Target, a bacterial phosphoribosylglycinamide formyltransferase: MDPLEPLRAICLALPEVEERLSHGEPAWFVRGRRTFVMYADHHHDDRVACWCAAPPGAQGEMVAAEPDRFFRPPYVGHRGWLGVYLDVPVDWAEVRAVVREAYRTVAPKSLVARLEG

Starting antibody Fv: VH: QVQLVQSGAEVKKPGSSVKVSCKASGGSFSKNDYSWVRQAPGQGLEWMGGIITIFDITNYAQKFQGRVTITADESTSTAYMELSSLRSEDTAVYYCARESGVLNSATNEYGLVMDIWGQGTTVTVSS VL: QSALTQPASVSASPGQSITISCTGTSSDIGYGNFVSWYQQHPGKAPKLLIFDVSKRPSGVSHRFSGSKSGNTASLTISGLQAEDEADYYCASYTDDGKYVFGTGTKVTVL

A model of the two together, with the target as the first chain:
Amino acid sequence: MDPLEPLRAICLALPEVEERLSHGEPAWFVRGRRTFVMYADHHHDDRVACWCAAPPGAQGEMVAAEPDRFFRPPYVGHRGWLGVYLDVPVDWAEVRAVVREAYRTVAPKSLVARLEG
Amino acid sequence: QVQLVQSGAEVKKPGSSVKVSCKASGGSFSKNDYSWVRQAPGQGLEWMGGIITIFDITNYAQKFQGRVTITADESTSTAYMELSSLRSEDTAVYYCARESGVLNSATNEYGLVMDIWGQGTTVTVSS
Amino acid sequence: QSALTQPASVSASPGQSITISCTGTSSDIGYGNFVSWYQQHPGKAPKLLIFDVSKRPSGVSHRFSGSKSGNTASLTISGLQAEDEADYYCASYTDDGKYVFGTGTKVTVL
């Protein structure tokens, strides 16, 4: 199954999210300004993944707990972003939670309030 | 079989800018990221910065922060490096290189390495 | 970020082995296993020789081997040949998402 479609649906269900396609690789933005999820299909390797913004400490905890499913991505990993492998069996409820936390990390408080209300 | 072909040599005056191009062929441009490395005459290699092409995300070496701009144009499959406020010590050969991700499986962290290099572009800064 | 420290030159006769050291800090060589080595012949672009501390790309001779301990990496060239005469640079990805080269070592085959 192509993991892009379920991921896209999860991202676009969030308030005021826009998708931009750059050379076939989508990324999702809050109000067209702040990216919070990037799709990485065979980027640098033979893997399919997404890179997600994350709150402080989450990257370290998740990578240590489940290294077969999570990783520290290049370029933005030092900023705490979380890599999520999508070419293994995917728990989509968990991915939805990760994406929701990415949204909370970058979105204005007014939009976060709509998400919770 | 990715190949990187750079623009030709340039002679520049101090205070001006130079923009070097790096055209990629033989692969998907957006699936690859690019670094820029320079080498002054008789000196070693010096990393200037790199770009994630599909997201236009850049990292620059501290030394060049504020003077270097790295960009990419998918429509022409070309990466660019522009260096401003040129000085004589900026005389060098400028290389572009394809970045490749390297996984540390013990820590699940990615780093990078430069596995394919362009031929180099000589920039001479003189009055 | 300061360049990684390498000896300026090393020389040996054909058939001998040499080792080139590369010393950095906990933020580069000591961070992860992201050490690489590049070979550069005069007038040519660098060529990737070793990555991930000790791995060789396809087509690179097994005479080249790499290792690391703490903040110091090493490249060993065994069975030295005339074509190994070149400049060699270590490099490392850093803990702040950047990249740093060593000062370079000229290898001379006597």

Residues are numbered sequentially along each chain, not by an antibody scheme. All structures and binding outcomes here were predicted computationally, and none was measured.

The site spanned strands and loops of the target. Heavy-chain CDR-H1 met target H23, E25 and the D41–H44 loop, while CDR-H2 lay against target A27, M38 and W51. CDR-H3 ran alongside target F70–Y75, and light-chain CDR-L3 reached target R72.

## Trial 1: heavy-chain K31, light-chain Y93

The modeled complex suggested that heavy-chain K31->P with light-chain Y93->R greatly loosened binding versus the starting design. K31, in CDR-H1, had formed a salt bridge with target E25 and a hydrogen bond to the target D41 backbone. Y93, in CDR-L3, had only grazed target P74 and Y75.

The variant could not be placed reliably on the target. Proline cannot form that salt bridge and restricts the backbone, but the arginine may also have contributed. The starting design remained the working design.

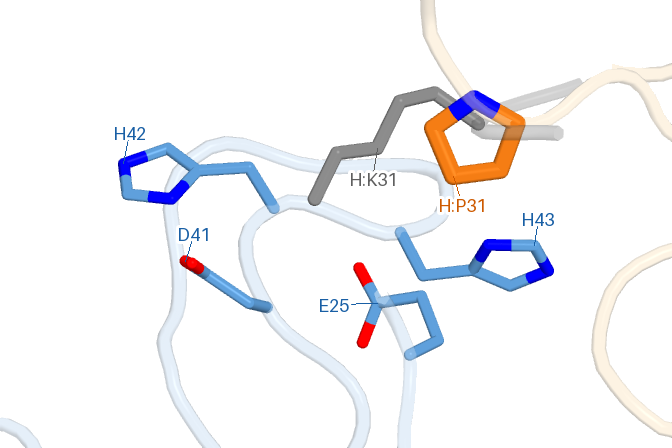
Heavy-chain K31->P, overlaid on the earlier pose, with the old side chain gray, the new one orange and target E25, D41, H42 and H43 blue. Throughout, dashed lines are the polar contacts of just the one model drawn; the discussion ignores those that don't recur across predictions.

## Trial 2: heavy-chain F55

Relative to the working design, heavy-chain F55->W made the predicted interaction stronger. This CDR-H2 phenylalanine had rested on target A27 and M38. Tryptophan packed against target M38, Y39, A40 and W51 and hydrogen-bonded to the target E25 backbone. Nearby, heavy-chain I51 and N59 gained hydrogen bonds to target Y75.

The larger ring probably covered this strand surface more fully, and it offered an NH donor that phenylalanine lacks. W55 was carried forward.

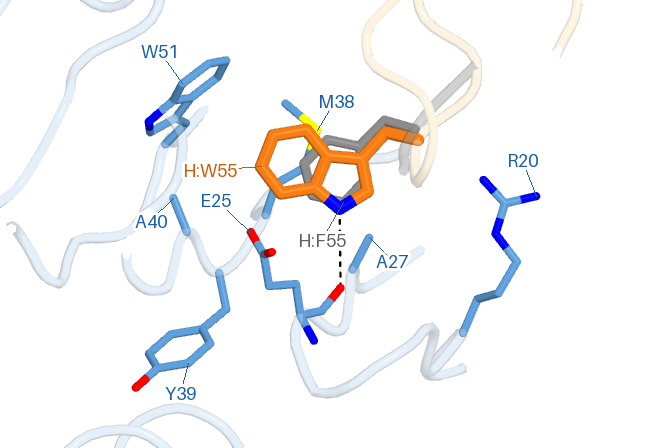
Heavy-chain F55->W, with target residues including E25, A27, M38 and W51.

## Trial 3: heavy-chain S30

Our calculations indicated that heavy-chain S30->R disfavored complex formation. The CDR-H1 serine had sat against target H23, whereas arginine found no lasting partner. Heavy-chain K31 and N59 also lost their hydrogen bonds to the target backbone, despite gains at heavy-chain I57 and E74. A long, charged side chain seemed to unsettle a spot that suited a small one. The edit was dropped.

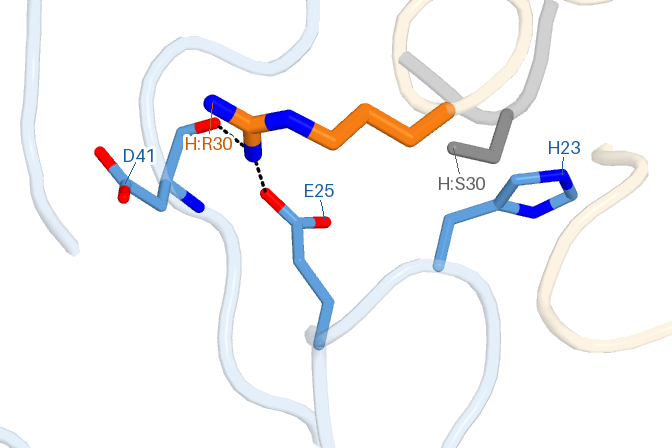
Heavy-chain S30->R, with target H23, E25 and D41.

## Trial 4: heavy-chain T107

The heavy-chain T107->W substitution sharply reduced predicted affinity. In CDR-H3, threonine had merely brushed target V63, and with tryptophan no dependable pose emerged. So slight a contact did not explain the result, though the bulky ring may have disturbed the adjoining heavy-chain N108–Y110 stretch, which held target R72. T107 was retained.

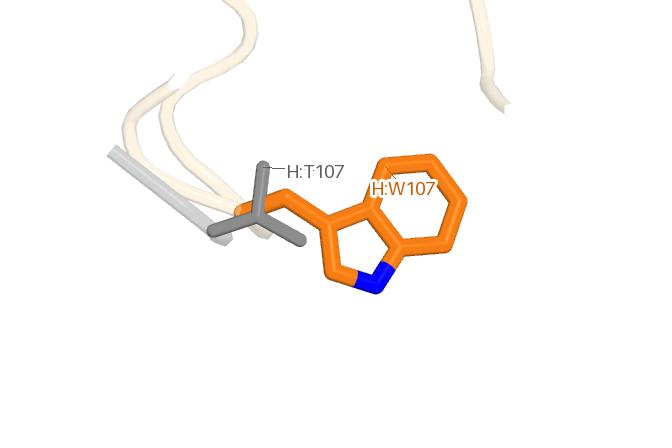
Heavy-chain T107->W, with no target residue near enough to be drawn.

## Trial 5: heavy-chain I52 and T53

The modeled complex suggested that heavy-chain I52->M with T53->V tightened binding over the working design. Both lay in CDR-H2. I52 had packed on target W51 and Y75, and methionine extended this to target M38 and H43. Position 53 made no persistent target contact before or after. Heavy-chain K31 and I54 gained backbone hydrogen bonds to target H43 and S22, respectively, while heavy-chain W55 left target Y39 and A40.

Flexible methionine may have fitted among the aromatic rings better than branched isoleucine, but valine could have helped by shaping the loop. Both edits entered the working design.

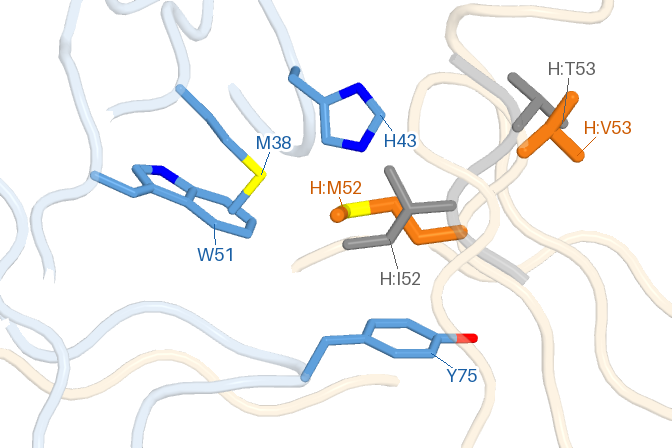
Heavy-chain I52->M and T53->V, with target M38, H43, W51 and Y75.

## Trial 6: heavy-chain I54 and E109

Relative to the working design, heavy-chain I54->V with E109->V left the predicted interaction about as strong as before. In CDR-H2, V54 kept the backbone hydrogen bond to target S22 and the packing on target E25, and added contact with target H43. In CDR-H3, V109 lay against target R72 as glutamate had.

These contacts relied on backbone and packing, which valine could plausibly supply too. Neither edit was adopted.

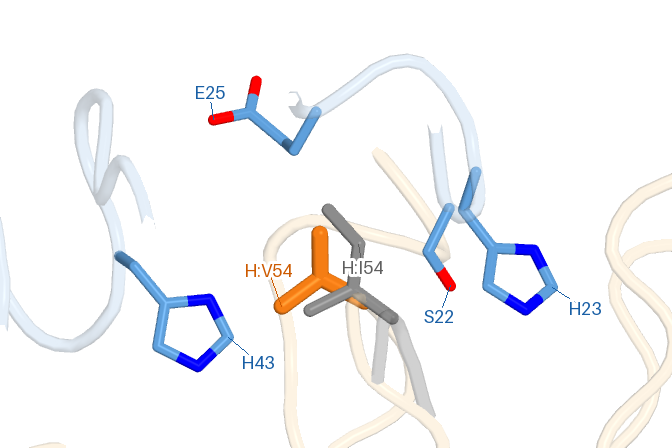
Heavy-chain I54->V, with target S22, H23, E25 and H43.

## Trial 7: heavy-chain W55, light-chain Y93

Our calculations indicated that heavy-chain W55->T with light-chain Y93->I strongly disfavored complex formation. By then W55 spread over target L21, S22, E25–A27, F29 and M38, and Y93 hydrogen-bonded to the target Y75 backbone. The variant had no trustworthy bound pose.

Threonine was probably too small to cover that surface, and isoleucine lacks tyrosine's hydroxyl. Either loss could have mattered, and both edits were discarded.

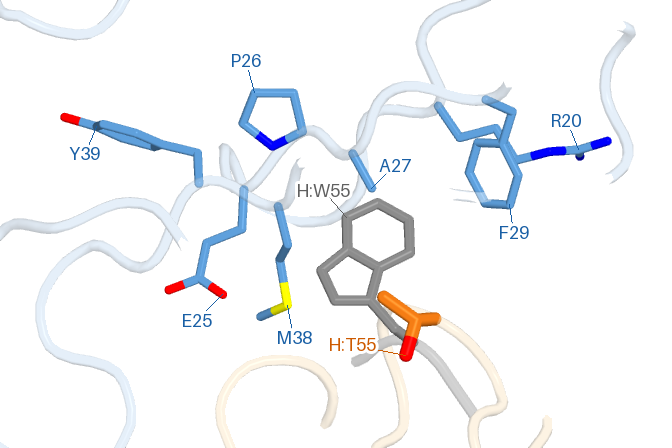
Heavy-chain W55->T, with target residues including E25, P26, A27, F29 and M38.

## Trial 8: heavy-chain Y34 and G101

The paired heavy-chain Y34->L and G101->D substitutions reduced predicted affinity. Position 34, in CDR-H1, only skimmed target Y75 in either form. In CDR-H3, aspartate turned glycine's marginal contact with target H44 into packing and a hydrogen bond.

However, the heavy-chain K31 backbone bond shifted from target H43 to H44, and heavy-chain Y110 and L112 lost packing on target D45 and P74, respectively. The new bond may have come at the cost of loop fit, though L34 could also have altered that fit. The working design stood.

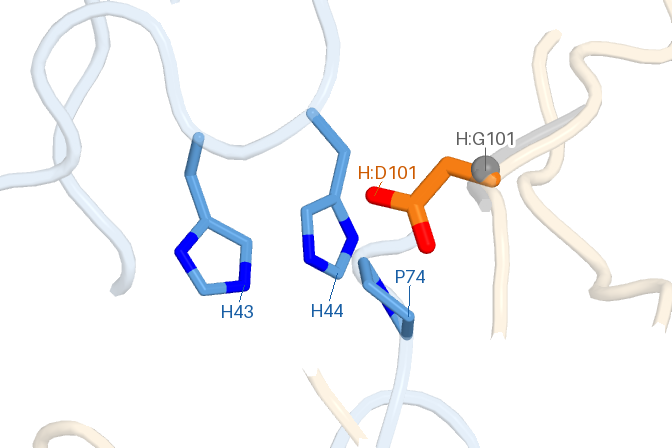
Heavy-chain G101->D, with target H43, H44 and P74.

## Trial 9: heavy-chain G50

The modeled complex suggested that heavy-chain G50->T loosened binding. Glycine, at the base of CDR-H2, had scarcely met target Y75. Threonine packed on it, and heavy-chain D33 gained a hydrogen bond to it. Yet heavy-chain I51 and K31 lost their backbone bonds to target Y75 and H43, respectively, and heavy-chain M52 left target M38.

The added side chain probably took up room that Y75 needed. G50 was kept.

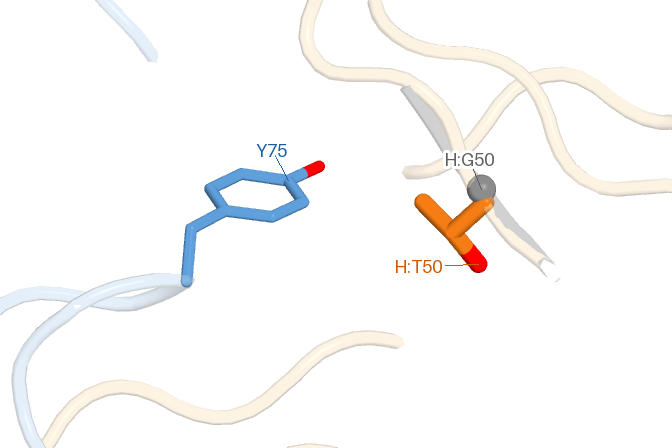
Heavy-chain G50->T, with target Y75.

## Trial 10: heavy-chain L103 and Y110

Relative to the working design, heavy-chain L103->V with Y110->R made the predicted interaction weaker. Both sat in CDR-H3, where shortening L103 removed a faint contact with target Y85. Y110 had hydrogen-bonded to target D45 and Y85, packed on target D45, F71 and P74, and paired backbone to backbone with target R72.

Arginine formed a salt bridge with D45 and still lay on F71 and P74, but lost the Y85 and R72 bonds. Charge apparently did not make up for the ring and hydroxyl, although V103 may have shared the cost. Neither edit was kept.

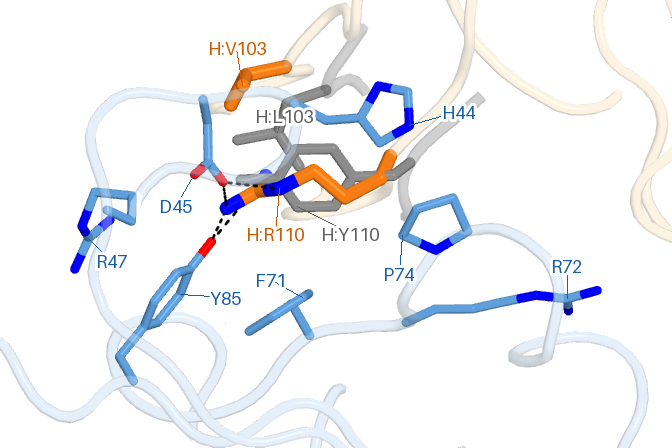
Heavy-chain Y110->R and L103->V, with target residues including D45, F71, R72, P74 and Y85.

## Trial 11: heavy-chain N59 and Y110

Our calculations indicated that heavy-chain N59->V with Y110->Q disfavored complex formation. In CDR-H2, valine traded asparagine's hydrogen bond to the target Y75 backbone for packing on that residue. Q110 preserved the bonds to target D45 and R72 and contact with target F71 and P74, but lost the target Y85 bond and the packing on D45.

Like arginine, glutamine seemed to do only part of tyrosine's job, though the lost N59 bond was another possible cause. Both edits were set aside.

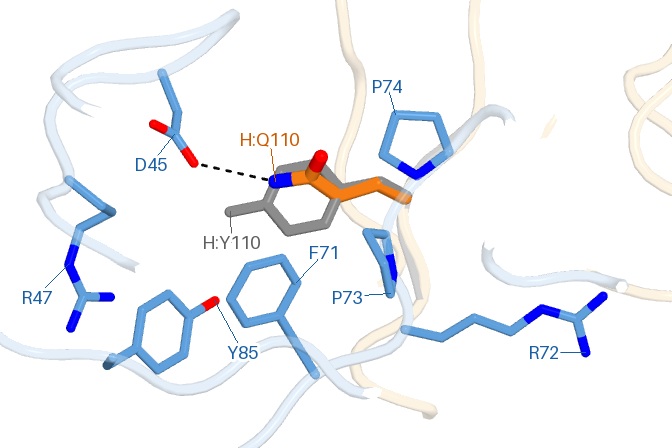
Heavy-chain Y110->Q, with target residues including D45, F71, R72, P74 and Y85.

## Trial 12: heavy-chain M114, light-chain D96

The heavy-chain M114->I and light-chain D96->G substitutions together enhanced predicted affinity. Position 114, in CDR-H3, had no regular target contact in either form, and position 96, in CDR-L3, stayed at the fringe of target H78. Elsewhere, heavy-chain N59 gained a hydrogen bond to target R79 and heavy-chain I54 packed on target H43, while heavy-chain M52 lost target M38.

The edited residues' own contacts did not explain the gain, which may have come from loop adjustment. Both were carried forward.

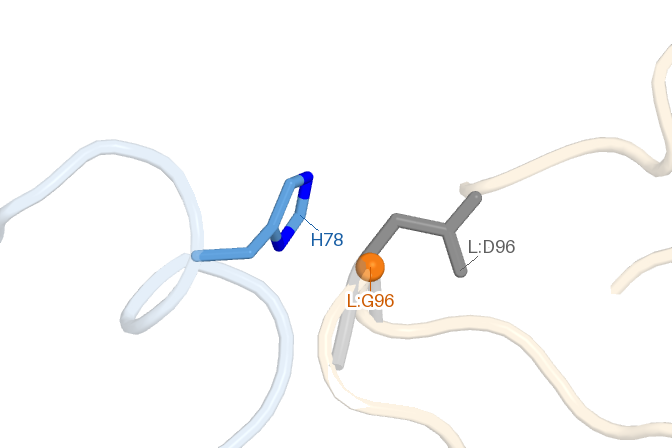
Light-chain D96->G, with target H78.

## Trial 13: heavy-chain T58

The modeled complex suggested that heavy-chain T58->R did not appreciably change binding. Threonine and arginine alike made only glancing contact with target R79, so this CDR-H2 side chain probably faced mostly solvent. The working design kept T58.

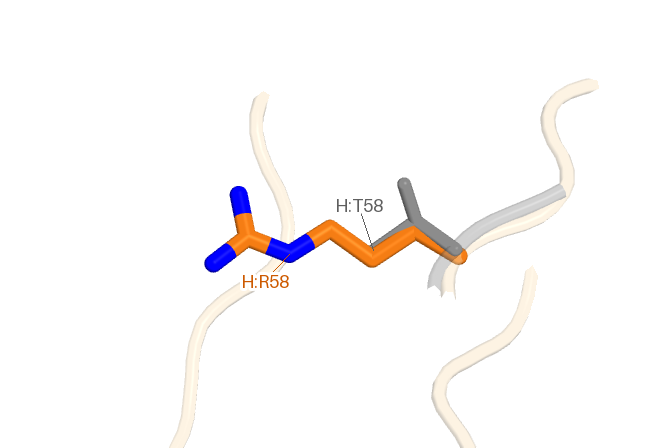
Heavy-chain T58->R, with no target residue within drawing range.

## Trial 14: heavy-chain W55 and N108

Relative to the working design, heavy-chain W55->F with N108->G made the predicted interaction weaker. W55 had covered target R20–S22, E25–A27 and M38, of which phenylalanine retained only E25 and M38. In CDR-H3, G108 kept the backbone pairing with target R72 but lost asparagine's hydrogen bonds to the target P67 and F70 backbones and its packing on P67.

New backbone bonds from heavy-chain V53 and G101 evidently did not compensate. Trial 2 supported a cost from the smaller ring, while the share due to G108 remained unknown. Both edits were dropped.

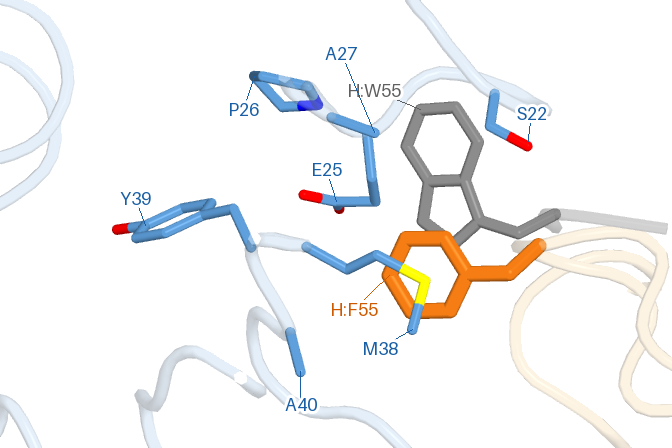
Heavy-chain W55->F, with target residues including S22, E25, P26, A27 and M38.

## The final design

The best design came from trial 12 and carried heavy-chain I52->M, T53->V, F55->W and M114->I plus light-chain D96->G. Its interface was modeled with confidence, and it was predicted to bind far better than the start.

Final sequence: VH: QVQLVQSGAEVKKPGSSVKVSCKASGGSFSKNDYSWVRQAPGQGLEWMGGIMVIWDITNYAQKFQGRVTITADESTSTAYMELSSLRSEDTAVYYCARESGVLNSATNEYGLVIDIWGQGTTVTVSS VL: QSALTQPASVSASPGQSITISCTGTSSDIGYGNFVSWYQQHPGKAPKLLIFDVSKRPSGVSHRFSGSKSGNTASLTISGLQAEDEADYYCASYTDGGKYVFGTGTKVTVL

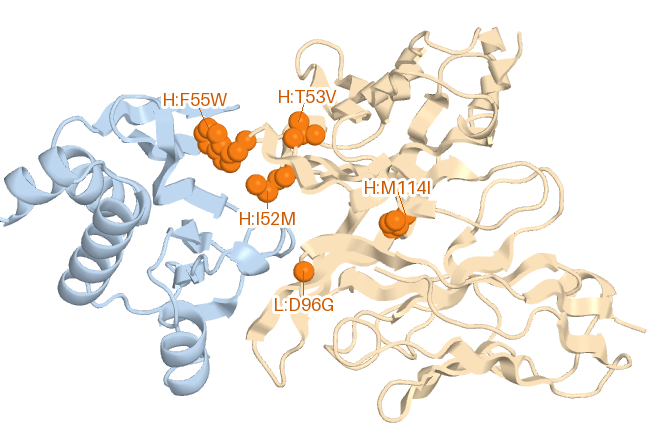
The final complex, with the target pale blue, the binder pale orange and side chains that differ from the start as orange spheres.

## What the predictions favored

The clearest preference was for a large aromatic, tryptophan, at heavy-chain 55, over the target surface around E25, A27 and M38. Target Y75 was best surrounded by nonpolar heavy-chain M52 and L112, with hydrogen bonds from heavy-chain I51, N59 and E99 and light-chain Y93, and room left by heavy-chain G50.

Along target P67–P74, the favored designs kept the amide of heavy-chain N108 and the ring and hydroxyl of heavy-chain Y110, both paired with the target R72 backbone. They also kept the positive charge of heavy-chain K31 beside target E25. These preferences were less certain, since each residue was only edited alongside another.

The predictions tolerated arginine at heavy-chain 58 and valines at heavy-chain 54 and 109 together. They argued against added bulk at heavy-chain 30, 50 and 107, and against gaining a local contact at the expense of the surrounding backbone hydrogen bonds.